# Minibinder mutations against amidophosphoribosyltransferase

The target was a Pseudomonadota protein annotated as amidophosphoribosyltransferase. Its site was a helical stretch rich in arginine and tryptophan, together with nearby loops.

Target sequence: MSLATALSPLVDLVLPPRCPGCGVLVEDDLQFCSECWNALRFISDPSCASCGKPFSDGRDADLVCAECLADPPLHDGIKAAVLYDDLSRSIVLKLKHGGKIGLARLIARHLQRHIPQDQADLVLVPVPLHRWRLWRRGFNQSILIARELARPHALAVETDVLRRIRATPPLKGMTRKQRGLAVQGVFAIPKDRRDRIRGKNVLLIDDVYTTGATSRACVRLLKQAGAAKVTIFCWARVLREGDEGADM

Starting binder, 68 residues: DDYYSDDYYERARRIINGFLEFVRDLVEEFRNIVRETKDPEIRRKLLEQLFREFIEGFEELLRKLAAL

Here is the predicted structure of the unmutated complex.
Amino acid sequence: MSLATALSPLVDLVLPPRCPGCGVLVEDDLQFCSECWNALRFISDPSCASCGKPFSDGRDADLVCAECLADPPLHDGIKAAVLYDDLSRSIVLKLKHGGKIGLARLIARHLQRHIPQDQADLVLVPVPLHRWRLWRRGFNQSILIARELARPHALAVETDVLRRIRATPPLKGMTRKQRGLAVQGVFAIPKDRRDRIRGKNVLLIDDVYTTGATSRACVRLLKQAGAAKVTIFCWARVLREGDEGADM
Amino acid sequence: DDYYSDDYYERARRIINGFLEFVRDLVEEFRNIVRETKDPEIRRKLLEQLFREFIEGFEELLRKLAAL
Repeated sequence: MSLATALSPLVDLVLPPRCPGCGVLVEDDLQFCSECWNALRFISDPSCASCGKPFSDGRDADLVCAECLADPPLHDGIKAAVLYDDLSRSIVLKLKHGGKIGLARLIARHLQRHIPQDQADLVLVPVPLHRWRLWRRGFNQSILIARELARPHALAVETDVLRRIRATPPLKGMTRKQRGLAVQGVFAIPKDRRDRIRGKNVLLIDDVYTTGATSRACVRLLKQAGAAKVTIFCWARVLREGDEGADM
Repeated sequence: DDYYSDDYYERARRIINGFLEFVRDLVEEFRNIVRETKDPEIRRKLLEQLFREFIEGFEELLRKLAAL
């Protein structure tokens, strides 16, 4: 029995565990209360085998949605824990700006079920921050999530393969085409690091998936470096407005 | 009040190391701009932006150290 285990009841008396969503008392650290748990919009099966969008009307797990059939994505899947809303966004903001870096473990816990059982040649690659964001914040949240996700499986995390070499301009007010052009040339994979990706099943780790412009640029580079597969992992994802209307 | 704990110096060291990482990234981008950007006007604008980022980064270093 470790000393930490023997002292846990005393620590709980002084620093009781609180819900990451709303701050009410809970039984265990990094546990949502029942209200926040029910308010989170967890993504469950059935979902699109390609983009991970939940199906509101069907039940077959291996189906691909009409959008992915019409325009197949370059990635090999999107695995998100929850839909993006005010509550799931608050978790991201607390991680990014509130100094609550332990939330990376919470996020990783909700992504564990998506880790493939066949882990040969599996590598995690976090989406990089630009140097300014890293400097101001002091950490890259995607690296924290990737490390927590890898830890139970002893998986490799490659933090130096994918680099952000330019700042992305503000994307507000841009069309989808303009956003795609704005991220061109933002990322790179140095030539001497491509062997770390060649033939690998890559899990690209980010906190939020929105329009996909950032992840698409990263996926393109990873595929060009010879990745066999690239699956996107994130805490929260935005769906198109029509897709979210069924959940009102 | 004129003695600092080991924890204070460890926090300061982490901040300084973070700044050194920021500067290293700036130096690498400086090298890439010089090597890959042939148009003098575009190169000048990129280097000016890079230098502005350094100044702002240094100001942030001062804010972080002042908050210790």

All structures and binding outcomes here were computer predictions, not measurements. Each candidate was built on and compared with the template, the best design up to that point. Mutated residues always belong to the binder.

## Gly18Val and Gly57Ala

With valine in place of Gly18 (helix 1) and alanine in place of Gly57 (helix 2), the candidate was predicted to bind much more tightly and became the template. Gly18 had only grazed the target's Trp135, whereas valine rested against Leu134, Trp135 and Gly138. Alanine traded a backbone hydrogen bond to Trp135 for packing on both Trp132 and Trp135, and the pose shifted. Either side chain may have filled empty space or steadied its helix.

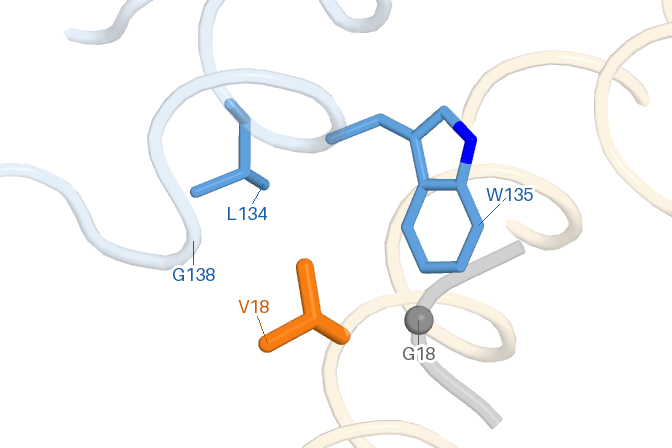
Gly18Val beside the target's Leu134, Trp135 and Gly138, with the old residue gray, the new one orange and the target blue. In every panel, a dashed line is a polar contact in that particular model; the text counts only contacts that most of the models share.

## Ala57Gly and Glu60Val

Glycine in place of Ala57 and valine in place of Glu60, both on helix 2, were predicted to make binding far weaker. No reliable pose emerged. The pair removed alanine's tryptophan-facing methyl and a glutamate that had hydrogen-bonded to the target's Trp135 and paired with Arg136.

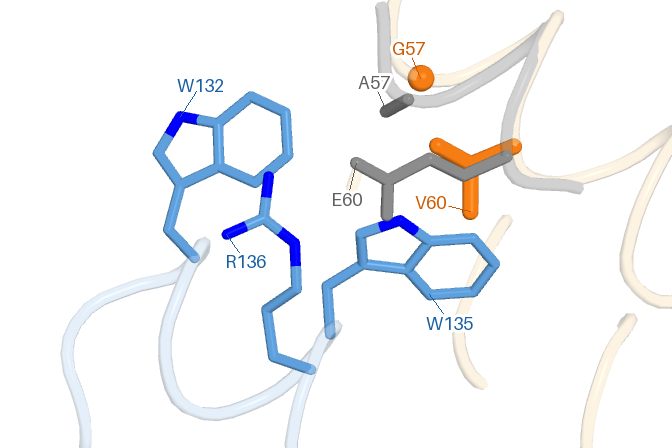
Glu60Val and Ala57Gly laid onto the template's pose, near the target's Trp132, Trp135 and Arg136.

## Glu29Asp and Asn32Arg

Helix 1 received aspartate in place of Glu29 and arginine in place of Asn32. This candidate was predicted to bind more tightly, and both mutations were kept. The shorter acid retained the salt bridge to the target's Arg131 and added one to Arg163. That may have outweighed the repulsion from Arg32, which lay near Arg163 where asparagine had made little contact.

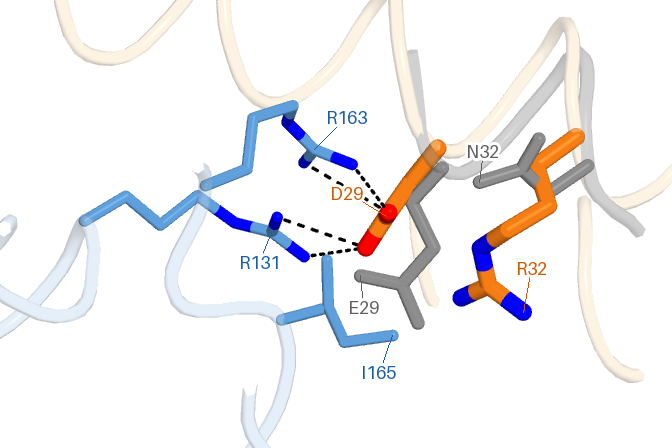
Glu29Asp and Asn32Arg with the target's Arg131, Arg163 and Ile165.

## Leu26Thr and Glu60Leu

Threonine in place of Leu26 (helix 1) and leucine in place of Glu60 gave a candidate predicted to bind much more weakly. Leu26 had leaned on the target's Arg131, and Glu60 had made polar bonds to Trp135 and Arg136. Without a dependable pose, the cause stayed unclear.

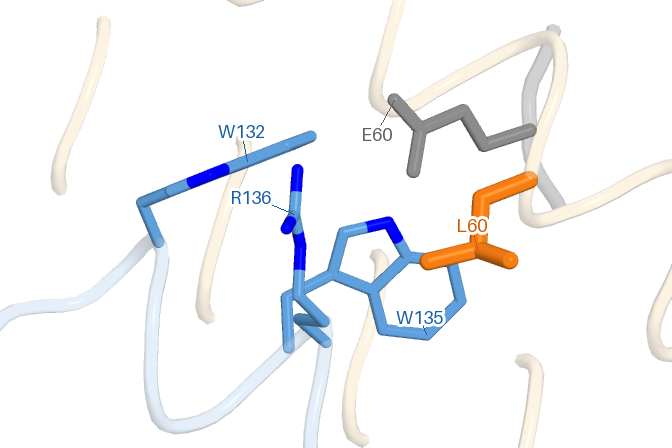
Glu60Leu with the target's Trp132, Trp135 and Arg136.

## Phe22Met and Asp25His

Predicted binding weakened sharply with methionine in place of Phe22 and histidine in place of Asp25, both on helix 1. The pose became uncertain. Phe22 had spanned the target's Arg131, Trp132 and Trp135, while Asp25 had paired with Arg131 and Arg163. Flexible methionine and mostly neutral histidine probably could not replace a flat ring and a negative charge.

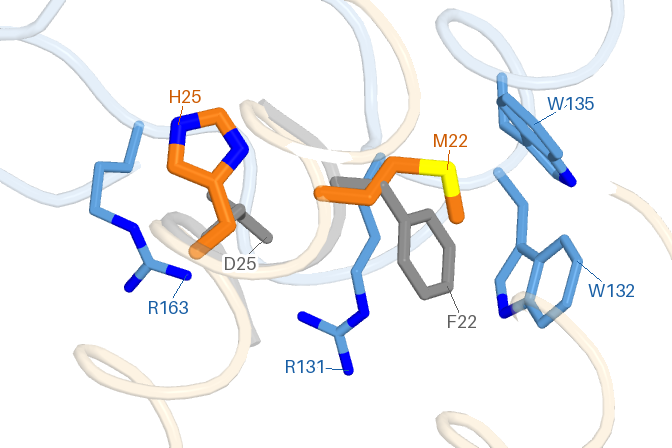
Phe22Met and Asp25His laid onto the template's pose, near the target's Arg131, Trp132, Trp135 and Arg163.

## Phe22Ile, Asp25Tyr and Asp29Glu

This candidate had isoleucine in place of Phe22, tyrosine in place of Asp25 and glutamate in place of Asp29, and was predicted to bind far more weakly. It found no convincing placement. Isoleucine offered the target's tryptophans less surface, and tyrosine offered its arginines no charge.

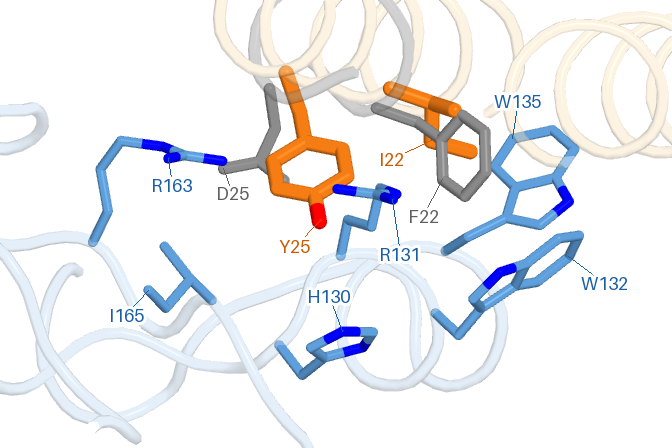
Asp25Tyr and Phe22Ile laid onto the template's pose, near the target's Arg131, Trp132, Trp135 and Arg163.

## Asp25Leu, Phe30Tyr and Ala57Gly

Leucine in place of Asp25, tyrosine in place of Phe30 (helix 1) and glycine in place of Ala57 led to much weaker predicted binding. Leucine touched the target's Arg131 and Arg163 but could not form salt bridges, and glycine exchanged tryptophan packing for a backbone hydrogen bond. Neither residue at position 30 had lasting target contact. The pose shifted, and the binder's Asp29 also lost its pairing with Arg163.

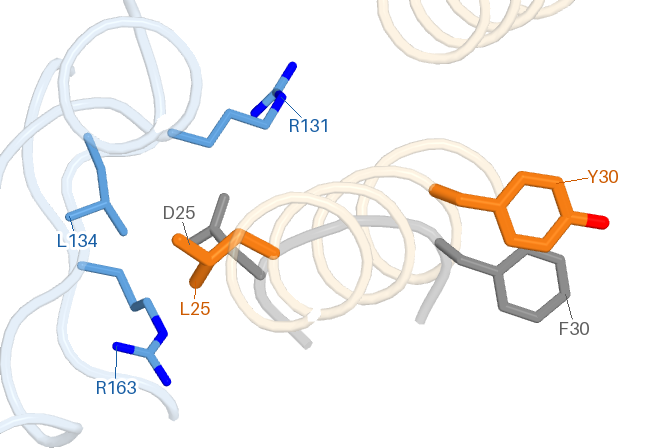
Asp25Leu and Phe30Tyr with the target's Arg131, Leu134 and Arg163.

## Asp25Glu and Lys64Glu

With glutamate in place of both Asp25 and Lys64 (helix 2), the binder was predicted to bind much more weakly. No trustworthy pose remained, despite the added negative charge. The longer acid may have fitted poorly between the target's Arg131 and Arg163, or lysine's packing on Trp135 may have been missed.

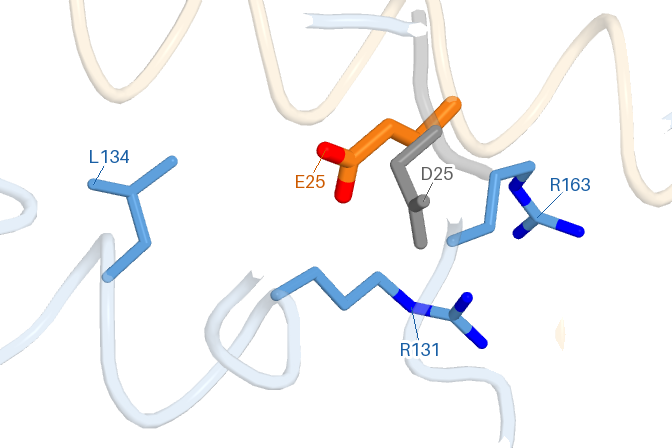
Asp25Glu laid onto the template's pose, near the target's Arg131, Leu134 and Arg163.

## Leu26Thr, Ile33Arg and Glu60Leu

Threonine in place of Leu26, arginine in place of Ile33 (helix 1) and leucine in place of Glu60 gave a candidate predicted to bind more tightly. It became the template. Threonine kept the packing on the target's Arg131 and added a hydrogen bond, while leucine replaced glutamate's polar bonds with packing on Trp135 and Arg136. The binder's Asp25 lost its salt bridge to Arg131 but held Arg163.

Only Arg33 distinguished this candidate from the earlier Leu26Thr and Glu60Leu pair. Neither residue at position 33 touched the target steadily, so the contacts did not explain the reversal.

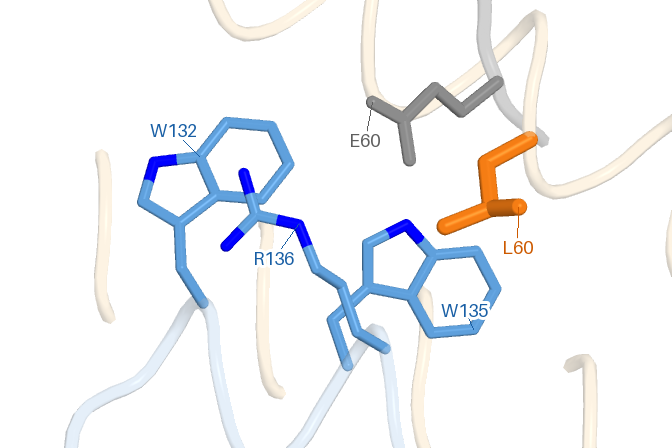
Glu60Leu with the target's Trp132, Trp135 and Arg136.

## Asp25Pro, Glu53Lys and Glu56Ser

Proline in place of Asp25 came with lysine in place of Glu53 and serine in place of Glu56 on helix 2. Binding was predicted to be far weaker, with no settled pose. These acids had paired with the target's Arg163, Arg131 and Arg136, respectively. Besides removing them, the mutations risked bending helix 1 and repelling Arg131.

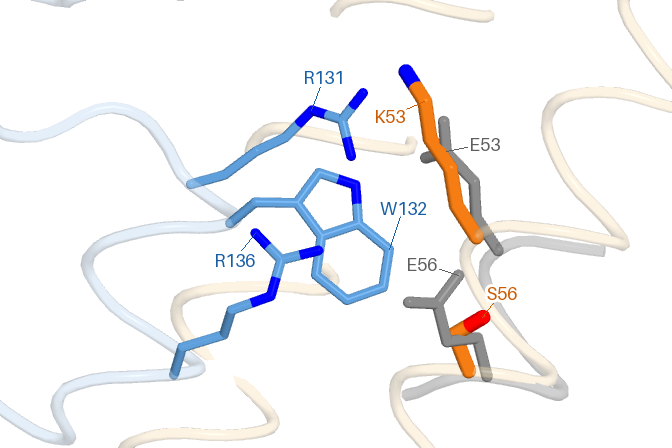
Glu56Ser and Glu53Lys laid onto the template's pose, near the target's Arg131, Trp132 and Arg136.

## Phe22Val and Glu56Leu

A candidate with valine in place of Phe22 and leucine in place of Glu56 was predicted to bind much more weakly. Its placement was unreliable. Valine was probably too small to cover the target's Trp132 and Trp135, and leucine could not keep the salt bridge to Arg136.

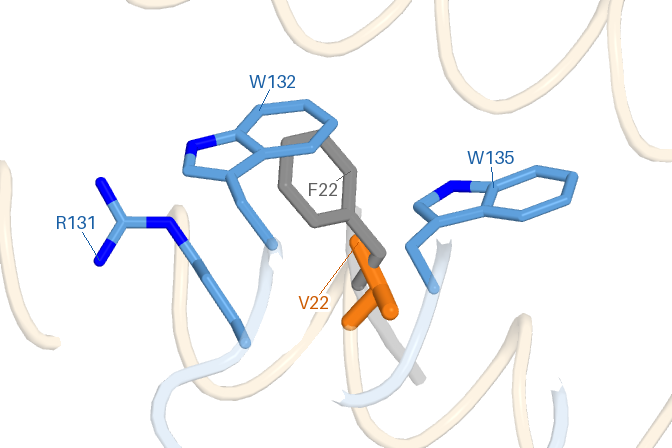
Phe22Val laid onto the template's pose, near the target's Arg131, Trp132 and Trp135.

## Glu21Asp, Phe22Ala and Asp25Ala

Aspartate in place of Glu21 (helix 1) and alanine in place of both Phe22 and Asp25 were predicted to weaken binding greatly. The pose was unresolved. Glu21 had only brushed the target's Leu134, so losing the ring and the Arg163 salt bridge seemed the likelier cause.

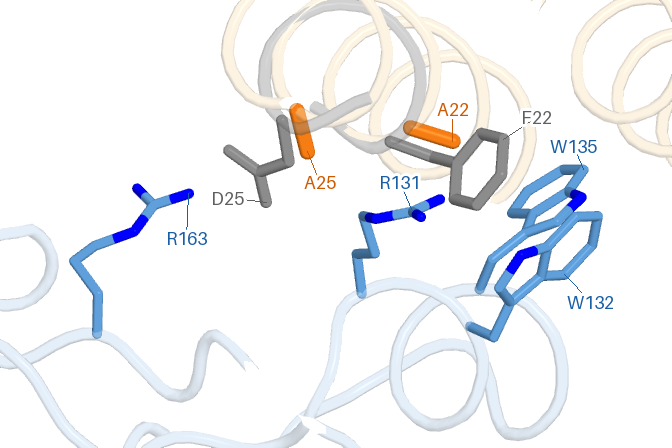
Phe22Ala and Asp25Ala laid onto the template's pose, near the target's Arg131, Trp132, Trp135 and Arg163.

## Ile15Asp, Ala57Met and Leu61Tyr

Aspartate in place of Ile15 (helix 1), methionine in place of Ala57 and tyrosine in place of Leu61 (helix 2) gave far weaker predicted binding. No credible pose appeared. All three original residues had contacted the target's Trp135, which now probably faced an unwelcome charge and crowding from larger side chains.

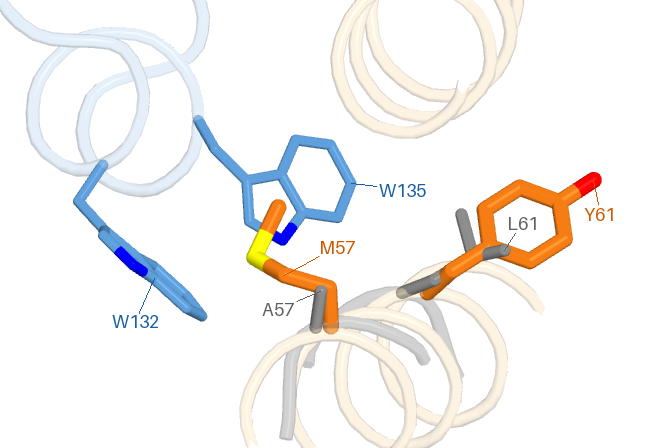
Ala57Met and Leu61Tyr laid onto the template's pose, near the target's Trp132 and Trp135.

## Asp29Glu and Leu60Gly

With glutamate in place of Asp29 and glycine in place of Leu60, the candidate was predicted to bind much more weakly. Glutamate lost the salt bridge to the target's Arg131, only skimming it and Ile165. Glycine gave up leucine's packing on Trp135 and Arg136, and the binder's Ile15 also slipped off Trp135.

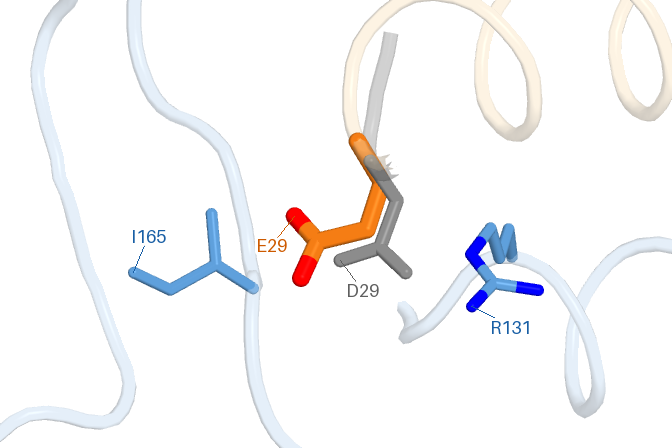
Asp29Glu with the target's Arg131 and Ile165.

## Asp29Glu and Glu53Asp

Glutamate in place of Asp29 and aspartate in place of Glu53 were predicted to make the binder bind more weakly. The new residues still touched the target's Arg131 and Trp132, respectively, but neither kept its salt bridge to Arg131. Since charge was unchanged, side-chain length appeared to matter.

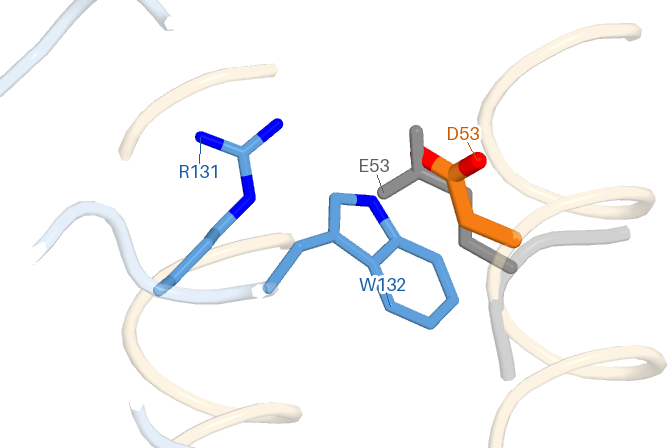
Glu53Asp with the target's Arg131 and Trp132.

## Asp25Asn and Leu60Phe

Weaker binding was predicted with asparagine in place of Asp25 and phenylalanine in place of Leu60. Asparagine reduced the salt bridge with the target's Arg163 to a hydrogen bond, while phenylalanine packed on Trp135 and Arg136 as leucine had. The lost charge was a plausible cause, though it was not isolated.

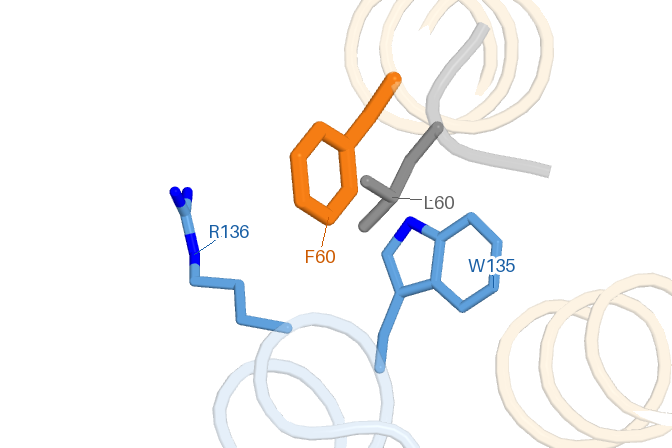
Leu60Phe with the target's Trp135 and Arg136.

## Phe22Asn, Asp29Glu and Glu53His

Asparagine in place of Phe22, glutamate in place of Asp29 and histidine in place of Glu53 yielded a candidate predicted to bind far more weakly. It lacked a well-defined pose. A small polar group replaced the ring facing the target's tryptophans, and both acids that had paired with Arg131 were altered.

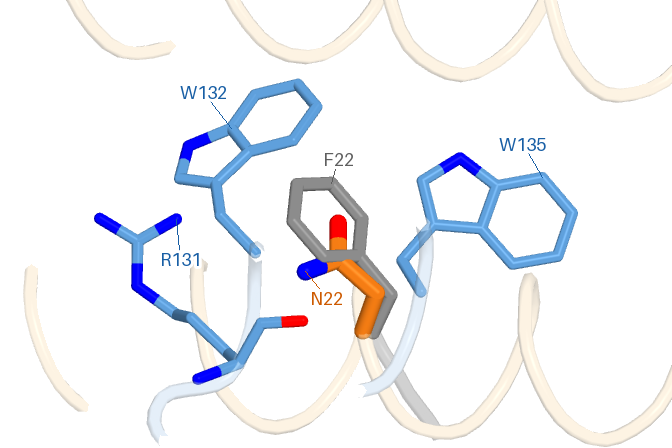
Phe22Asn laid onto the template's pose, near the target's Arg131, Trp132 and Trp135.

## The best design and what the target favored

The best design carried Val18, Thr26, Asp29, Arg32, Arg33, Ala57 and Leu60. It was predicted to bind much more tightly than the starting binder, with a confidently modelled interface.

Its sequence: DDYYSDDYYERARRIINVFLEFVRDTVEDFRRRVRETKDPEIRRKLLEQLFREFIEAFELLLRKLAAL

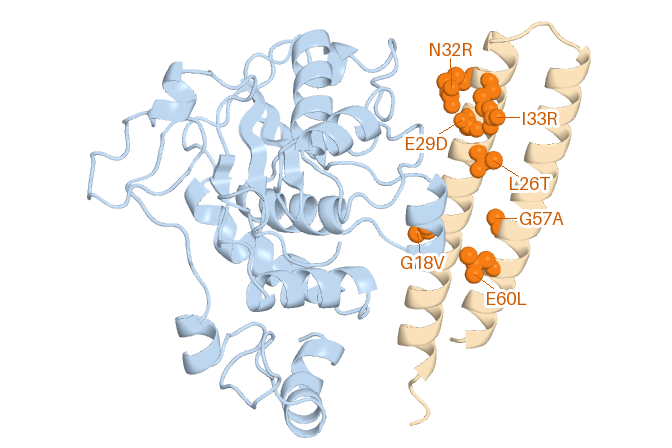
The final complex, with the target pale blue, the binder pale orange and side chains that differ from the start as orange spheres.

The predictions favored a nonpolar surface around the target's Trp132 and Trp135, built from the binder's Ile15, Val18, Phe19, Phe22, a small Ala57, Leu60 and Leu61. Around it, they favored acids that reached the target's arginines: Asp25 for Arg163, Asp29 and Glu53 for Arg131, and Glu56 for Arg136. The binder's Thr26 added a hydrogen bond to Arg131, and Lys64 bonded to the backbone of Trp135 and Arg136.

Mutations always came in groups, so most individual effects remained inferences. Still, the predictions argued against replacing Phe22 or Asp25, putting glycine at 57 or 60, crowding Trp135, and neutralizing or resizing the acids once they were paired with the target's arginines.